# Mutations in a nanobody directed at a transposon-transfer assisting protein

The binding site on this transposon-transfer assisting protein from Eubacteriales poses a problem of mixed chemistry. Helical methionine and leucine side chains lie among charged groups and loops, near an acidic, phenylalanine-bearing tail. A binder must cover the nonpolar surface without stranding charges or backbone groups away from water.

Target sequence: MIEFSPDEKMMILLYSPGTRSGLIAELKMMQSQLMISEKRLLRLSESVLQKLNKMNDAEFEDMDFFE

Starting nanobody (VHH): QVQLQESGGGLVQAGGSLRLSCAASGNTSNISATGWYRQAPGKERELVASISRRGRAEYADSVKGRFTISRDNAKNTVYLQMNSLKPEDTAVYYCAAVTTYRLPGGSYRGKGTIYWGQGTQVTVSS

The predicted pose of the binder on its target:
Amino acid sequence: MIEFSPDEKMMILLYSPGTRSGLIAELKMMQSQLMISEKRLLRLSESVLQKLNKMNDAEFEDMDFFE
Amino acid sequence: QVQLQESGGGLVQAGGSLRLSCAASGNTSNISATGWYRQAPGKERELVASISRRGRAEYADSVKGRFTISRDNAKNTVYLQMNSLKPEDTAVYYCAAVTTYRLPGGSYRGKGTIYWGQGTQVTVSS
Repeated sequence: MIEFSPDEKMMILLYSPGTRSGLIAELKMMQSQLMISEKRLLRLSESVLQKLNKMNDAEFEDMDFFE
Repeated sequence: QVQLQESGGGLVQAGGSLRLSCAASGNTSNISATGWYRQAPGKERELVASISRRGRAEYADSVKGRFTISRDNAKNTVYLQMNSLKPEDTAVYYCAAVTTYRLPGGSYRGKGTIYWGQGTQVTVSS
């Protein structure tokens, strides 16, 4: 079972356009723009991306990241 | 567009309690989640607790059972009740709010925006 940590859920809330593929694209774009000192964001986003790649779109849509 | 003001930090003995407050002002109707983060010297900032618009609370494993996040909507204020405090809880605590918007029907578009407070120091002595 794939679970996101609370901090990962906050990142998803910040970057998700509402679809799994869109979130993957937004996180990769954010990673390409990170300053070298932003190691926490890089590590956190990489963890989210690995989990997103292990699920399908229906599993993503079933998750309750928001109210 | 959103301003956050933390308060309630201070010096407390181990085993004691503190309540932090995060008062939000400005365009607060779009806040989808509020979180408390902390950063101790030499450590990375970490999420401690978060609360969603509908009131779902989540916690880091290190604080479960000791800390409680809550919200007073009439005051636009989120609280962190910290009980059974330990020296390792010593940190600057920051409030953060994420704003988003949703289309009719529950879908939303575009990225969220995060706003930070300036932080409040919590020091737990042994």

All structures described here are computed models, and all binding outcomes are predictions rather than measurements. Numbering is sequential along each chain, and residues belong to the binder unless assigned to the target.

At the outset, CDR1 and CDR3 cover target M10, L13 and L14, CDR2 reaches target K9 and the tail, and the framework meets target P6, D7, R40 and R43. Each mutant is built from and compared with the reference, the best design so far.

## N30->D, E58->L and Y108->G

In the starting design, N30 in CDR1 has no lasting target contact. E58 in CDR2 lies against target P6 and forms a salt bridge with target K9, while Y108 in CDR3 touches target P17 and F66. Introduced together, the mutations are a large predicted setback for binding and are discarded. The mutant cannot be placed reliably on the target. Losing a charge pair and an aromatic surface could explain this, but the individual effects cannot be separated.

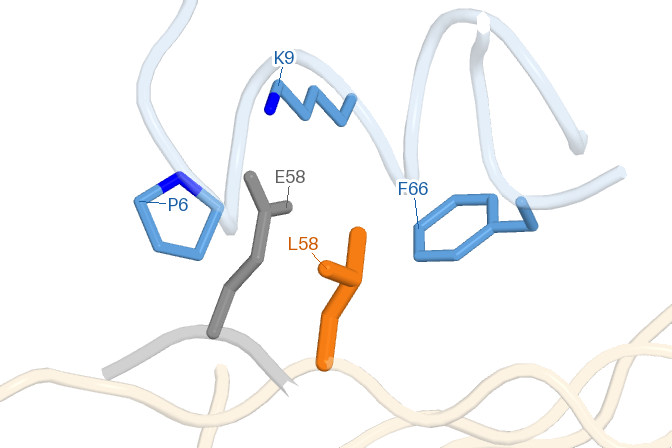
The E58->L site, with the old side chain in gray, the new one in orange and target P6, K9 and F66 in blue. These views use one predicted model apiece and draw its polar contacts as dashes; the description keeps to bonds found in a majority of the models.

## V98->Y

V98 in CDR3 rests on target L13 and L14. Following V98->Y, the nanobody is predicted to bind far more weakly, so valine stays. No dependable binding geometry emerges, perhaps because tyrosine is too bulky for the space over these helical leucines.

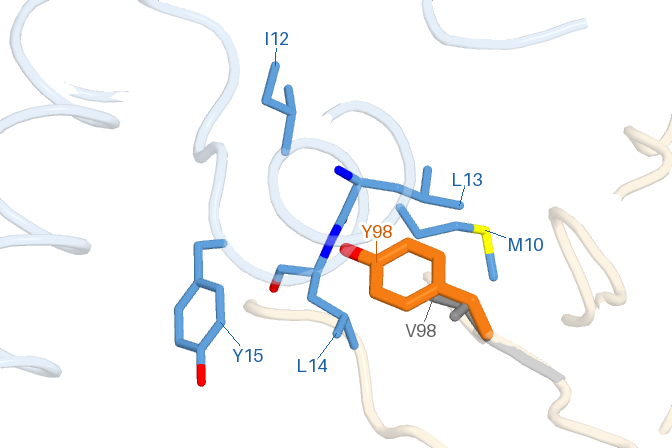
V98->Y, laid onto the earlier design's pose, with target M10, I12, L13, L14 and Y15.

## S52->Y

S52 in CDR2 only grazes target E67. With S52->Y, the nanobody ends up binding far better in the prediction, and this mutant becomes the reference. Y52 packs against target M10, L13 and F66, and R56 gains contact with target F65. The ring plausibly fills space between helix and tail that serine leaves open.

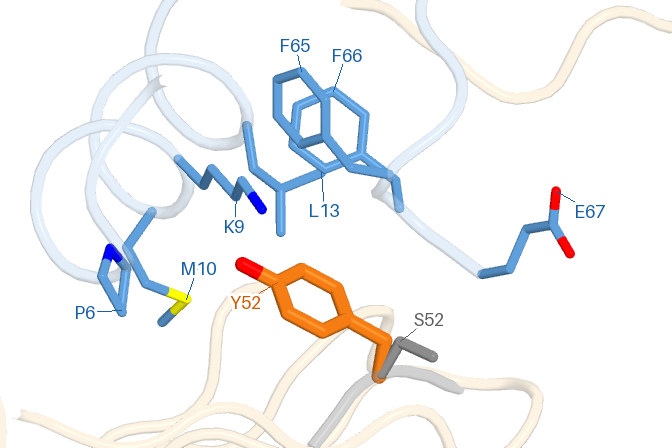
S52->Y with target P6, K9, M10, L13, F65, F66 and E67.

## A33->L

A33 in CDR1 sits against target M10. The A33->L mutant is dropped, as its predicted binding is far worse. Leucine reaches target M10 and L13, Y37 and V98 gain contact with that methionine, and Y37 hydrogen-bonds to target D7. However, S32 loses target L13, Y52 loses target M10 and R56 loses target F65. The larger side chain seems to make its contacts at its neighbors' expense.

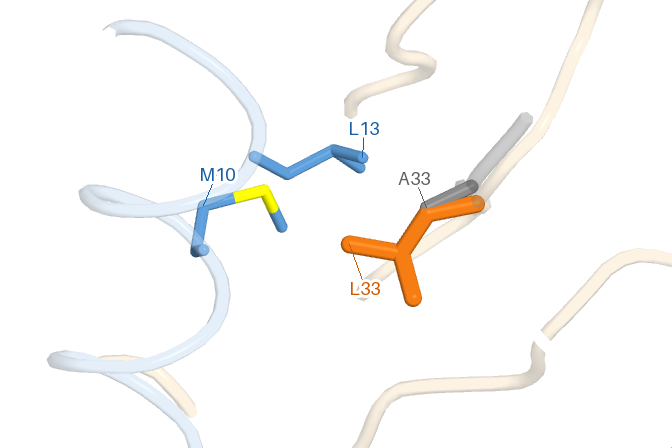
A33->L beside target M10 and L13.

## G35->F

G35 in CDR1 makes only marginal contact with target M10. Checked in silico, G35->F looks like a major downgrade, and the reference is unchanged. F35 covers target M10, while A33 and Y52 lose it. S32 gains target F66, Y37 hydrogen-bonds to target D7, and the R54 salt bridge moves from target E67 to D64. The ring may force a costly rearrangement, although the contacts do not clearly explain so large a loss.

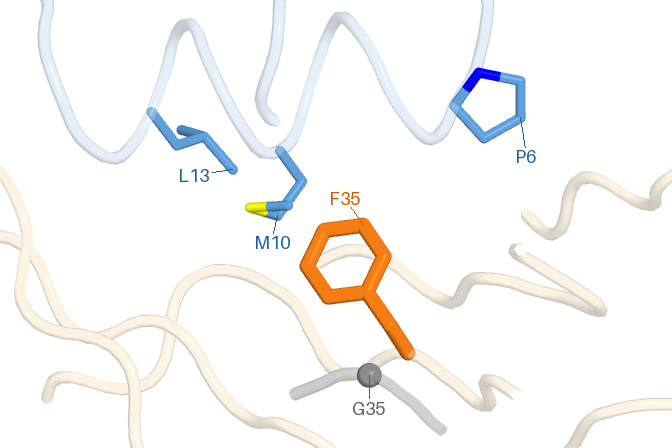
G35->F with target P6, M10 and L13.

## I114->E

I114 in CDR3 lies against target L14. Taken on its own, I114->E appears to disfavor binding in the model and is not adopted. Glutamate still touches target L14, but R56 loses target F65. A charged side chain may be a poorer partner for the leucine in this particular arrangement of the interface.

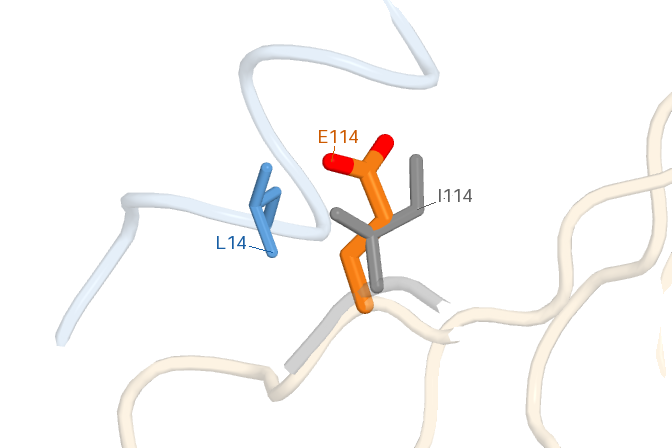
I114->E beside target L14.

## G35->F, R53->E and Y108->V

In the reference, G35 brushes target M10, and neither R53 in CDR2 nor Y108 holds a steady target contact. Introduced together, these mutations are a predicted improvement for binding, and all three are carried forward.

F35 packs against target M10, E53 against target F66 and V108 against target G18. S32 shifts from target L13 to F66, Y37 touches and hydrogen-bonds to target D7, and A33 and Y52 lose target M10. Because G35->F alone is strongly unfavorable in the same background, one or both accompanying mutations presumably accommodate or outweigh it.

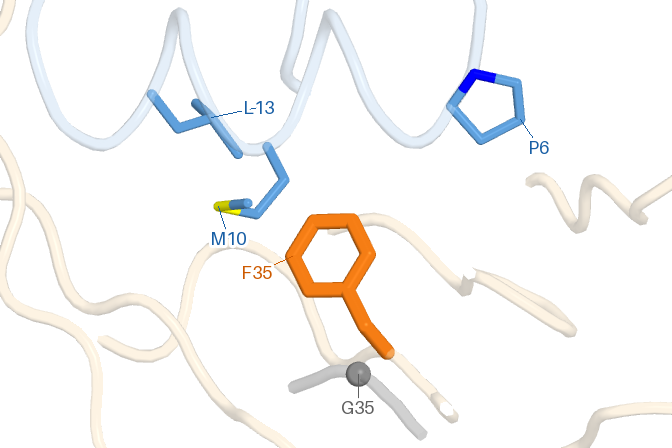
G35->F in the triple mutant, with target P6, M10 and L13.

## Y52->R, T100->R and I114->V

Y52 now lies against target K9 and E67. In CDR3, T100 skims target L13 and F66, and I114 covers target M10 and L14. Following these mutations, the nanobody is expected to bind far more weakly, and none is kept. The model settles on no reliable complex. Arginines placed near a lysine and nonpolar groups could be responsible, but no single mutation can be blamed.

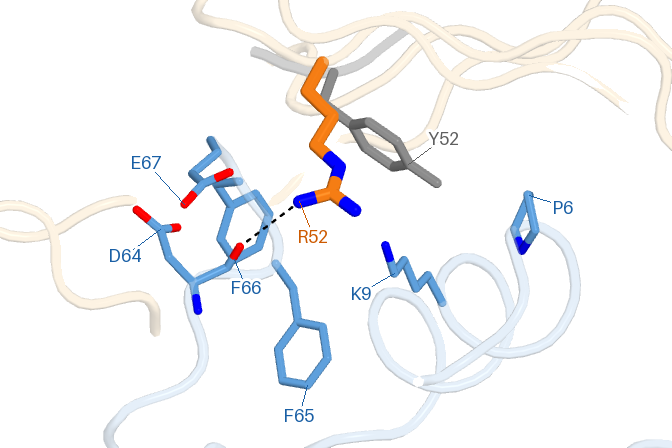
Y52->R with target P6, K9, D64, F65, F66 and E67.

## Y52->T

Here Y52, with its contacts to target K9 and E67, is replaced alone. With Y52->T, predicted binding ends up far worse, and tyrosine is retained. Threonine touches target F66 and hydrogen-bonds to the backbone of target E67, but R54 loses its hydrogen bonds to the backbone of both residues. Tyrosine may therefore help keep CDR2 aligned with the tail.

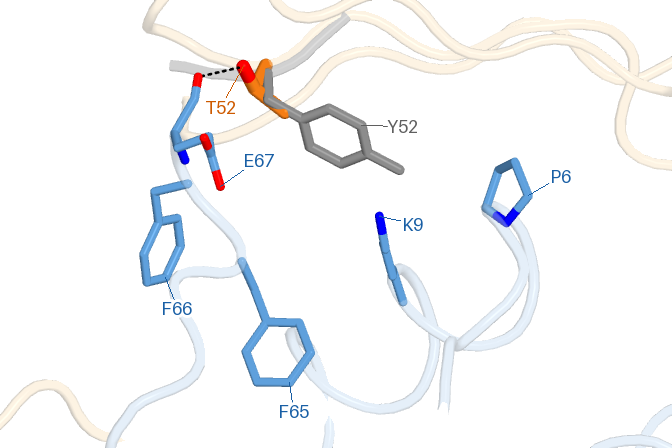
Y52->T with target P6, K9, F65, F66 and E67.

## K111->I

K111 in CDR3 packs against target Y15, P17 and E26, forms a salt bridge with that glutamate, and shares a backbone hydrogen bond with target S16. The K111->I mutant is rejected, with far worse computed binding. Isoleucine retains only a glancing contact with target S16, and G112 loses its backbone hydrogen bond to target L13. A shorter, branched, neutral residue apparently replaces neither the reach nor the charge of lysine.

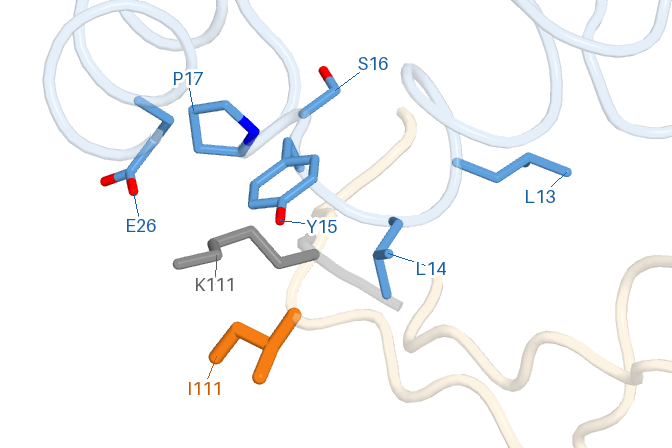
K111->I with target L13, L14, Y15, S16, P17 and E26.

## K111->R

The same lysine, lying across target Y15 and P17 and paired with target E26, is changed to arginine. Evaluated in silico, K111->R looks like a downgrade, so lysine stays. Arginine preserves the salt bridge, the backbone bond to target S16 and contact with target Y15, but no longer packs against target P17 or E26. Charge seems to be only part of the requirement, with the broad guanidinium group fitting less closely.

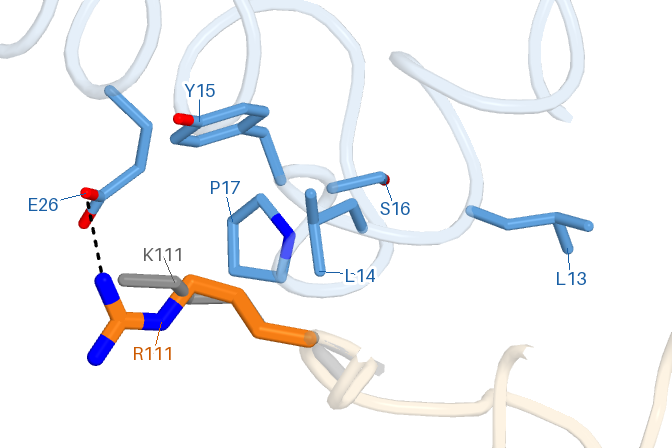
K111->R with target L13, L14, Y15, S16, P17 and E26.

## Y52->D

Aspartate replaces the tyrosine that rests on target K9 and E67. Taken on its own, Y52->D appears to disfavor binding strongly in the model and is discarded. D52 touches target F66, and R56 and R109 gain hydrogen bonds to the backbone of target D64 and G18, respectively. Yet S32 and E53 lose target F66, and R54 loses its backbone-to-backbone bond there. As with threonine, removing the ring seems to unsettle the hold on the tail, whose acidity may also repel aspartate.

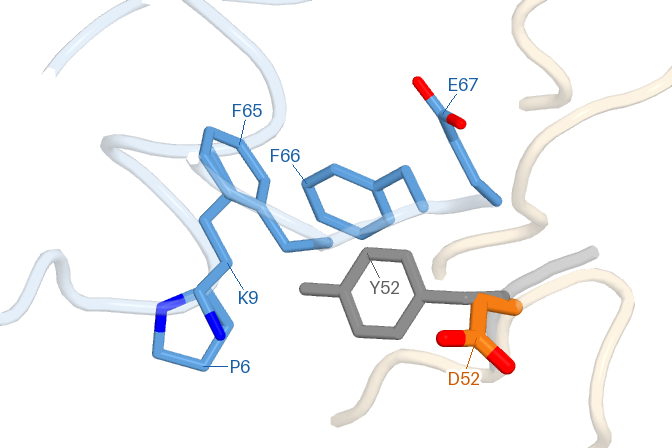
Y52->D with target P6, K9, F65, F66 and E67.

## R54->Y

R54 in CDR2 forms a salt bridge with target D64, hydrogen-bonds to the backbone of target F66 and E67, and packs against the latter. Introduced into the reference, R54->Y is a severe predicted setback for binding and is not kept. No trustworthy placement results. Tyrosine cannot supply the charge pair, which may be what steadies the adjoining backbone bonds.

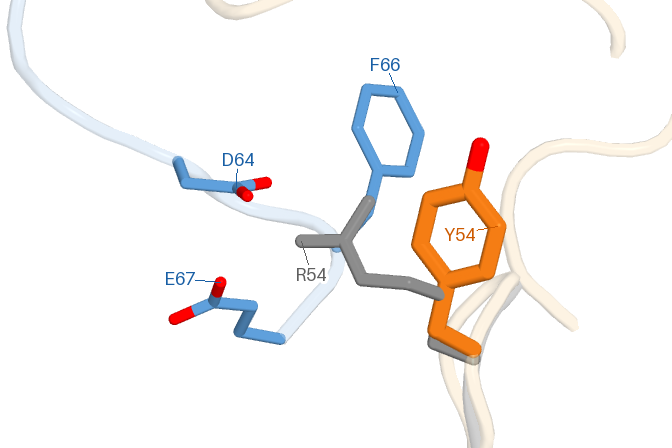
R54->Y with target D64, F66 and E67.

## I114->E alongside F35, E53 and V108

In the present reference, I114 touches both M10 and L14 of the target. Following I114->E, this nanobody is predicted to bind more strongly, and it becomes the reference. E114 keeps target L14, while Y37, V98 and W116 gain contact with target M10. G112 loses its backbone bond to target L14.

The same mutation is unfavorable before F35, E53 and V108 are present, so its effect depends on the background. Repacking around the methionine is a plausible reason, since the glutamate gains no salt bridge.

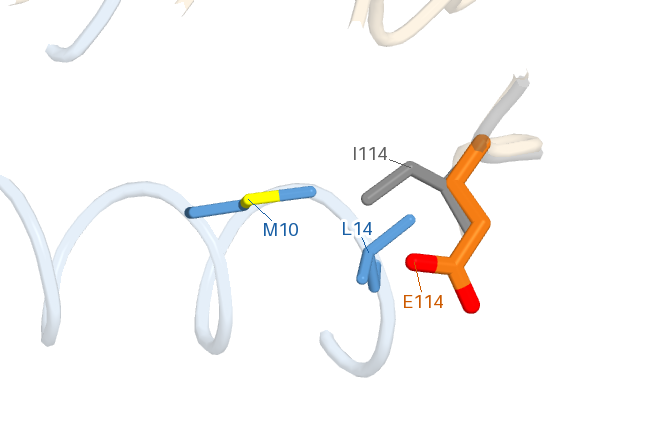
I114->E with target M10 and L14.

## K111->Y

K111 still contacts target Y15, S16 and P17 and pairs with target E26. With K111->Y, the nanobody ends up binding worse in the prediction, and the reference stands. Tyrosine keeps the backbone bond to target S16 and packs against target P17 and E26, but gives up target Y15 and the salt bridge. Elsewhere, R54 gains packing with target F66, G112 regains its bond to target L14, and E44 loses target R40. Packing without the charge appears to be an incomplete substitute for lysine.

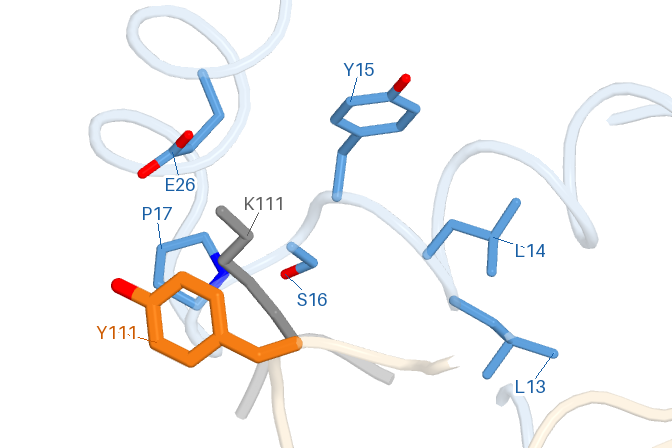
K111->Y with target L13, L14, Y15, S16, P17 and E26.

## G112->S

G112 in CDR3 shares a backbone hydrogen bond with target L13. The G112->S mutant is set aside, its modelled binding being far worse. Serine also bonds to the backbone of target L13 and touches target L14, while T100 gains target F66. However, V108 loses target G18, R109 loses target F66, and K111 loses its backbone bond to target S16. Glycine probably permits a loop shape that even a small side chain disturbs.

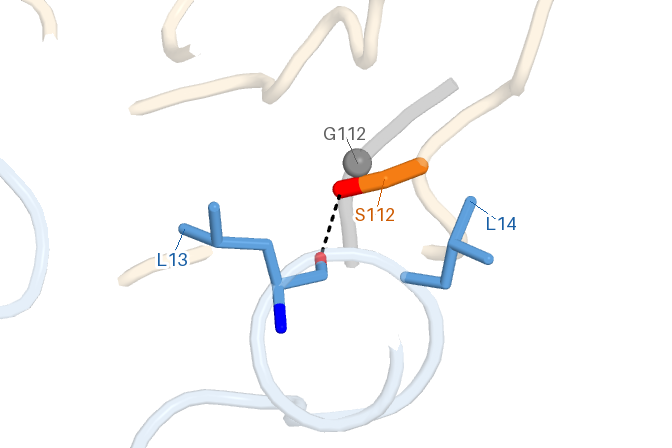
G112->S beside target L13 and L14.

## E53->R

E53 rests against target F66, and this mutation restores the starting arginine. Checked computationally, E53->R looks like a downgrade for binding, so glutamate remains. Arginine scarcely reaches target F66, Y52 loses target E67, and R54 loses a hydrogen bond to the backbone of target F66. The reversal isolates a contribution from E53 in this background, more likely through packing and loop geometry than through attraction to an acidic tail.

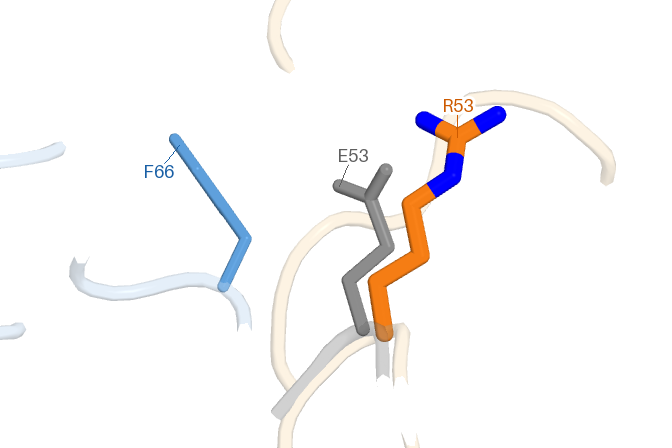
E53->R beside target F66.

## F35->L, G55->K and L103->Y

F35 covers target M10, G55 in CDR2 shares a backbone hydrogen bond with target E67, and L103 in CDR3 lightly brushes target P17. Taken together, the mutations appear to disfavor predicted binding strongly and are not adopted. The complex is too uncertain for new contacts to be assigned. Reduced cover of the methionine or loss of glycine flexibility could contribute, but none of the mutations is tested alone.

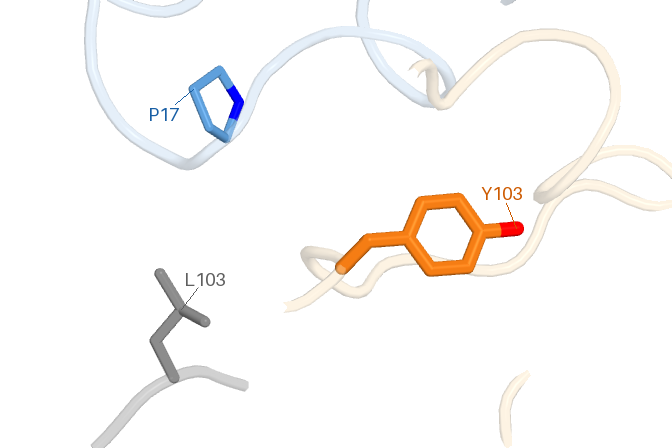
L103->Y, laid onto the earlier design's pose, with target P17.

## The design carrying G35->F, S52->Y, R53->E, Y108->V and I114->E

The best design overall carries these five mutations. It has a confidently modelled interface and is predicted to bind far better than the starting nanobody.

Final sequence: QVQLQESGGGLVQAGGSLRLSCAASGNTSNISATFWYRQAPGKERELVASIYERGRAEYADSVKGRFTISRDNAKNTVYLQMNSLKPEDTAVYYCAAVTTYRLPGGSVRGKGTEYWGQGTQVTVSS

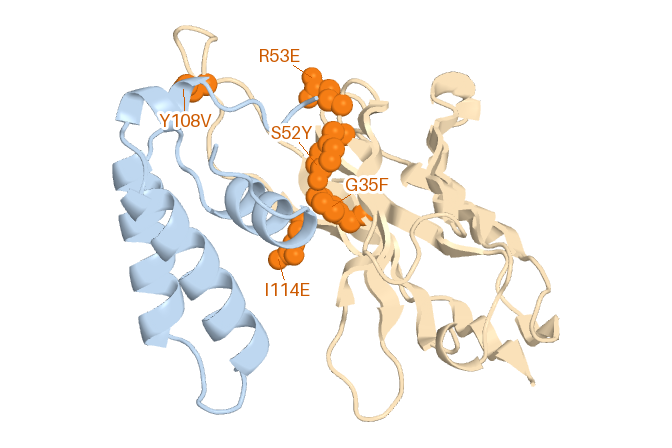
The whole final complex, with the target in pale blue, the binder in pale orange and side chains that differ from the start as orange spheres.

## What the predictions favor against this target

Over target M10, L13 and L14, the predictions favor closely fitted nonpolar cover, supplied by F35, Y37, V98 and W116. Framework E44 pairs with target R43, and E58 with target K9. F35 and E114 depend on context: the first is favored only in company with E53 and V108, and the second only once that trio is present.

Along the tail, the preferred CDR2 has an aromatic ring at 52, glutamate at 53 and arginine at 54 to pair with target D64, while R54 and G55 bond to the target backbone. In CDR3, lysine at 111 best combines packing with a salt bridge to target E26, and glycine at 112 appears to preserve the neighboring contacts.

The predictions argue against added bulk at 33, 98 or 112, small polar residues at 52, and loss of positive charge at 54 or 111. They also warn against judging a side chain by its own contacts alone, since a local gain here often comes with losses among its neighbors.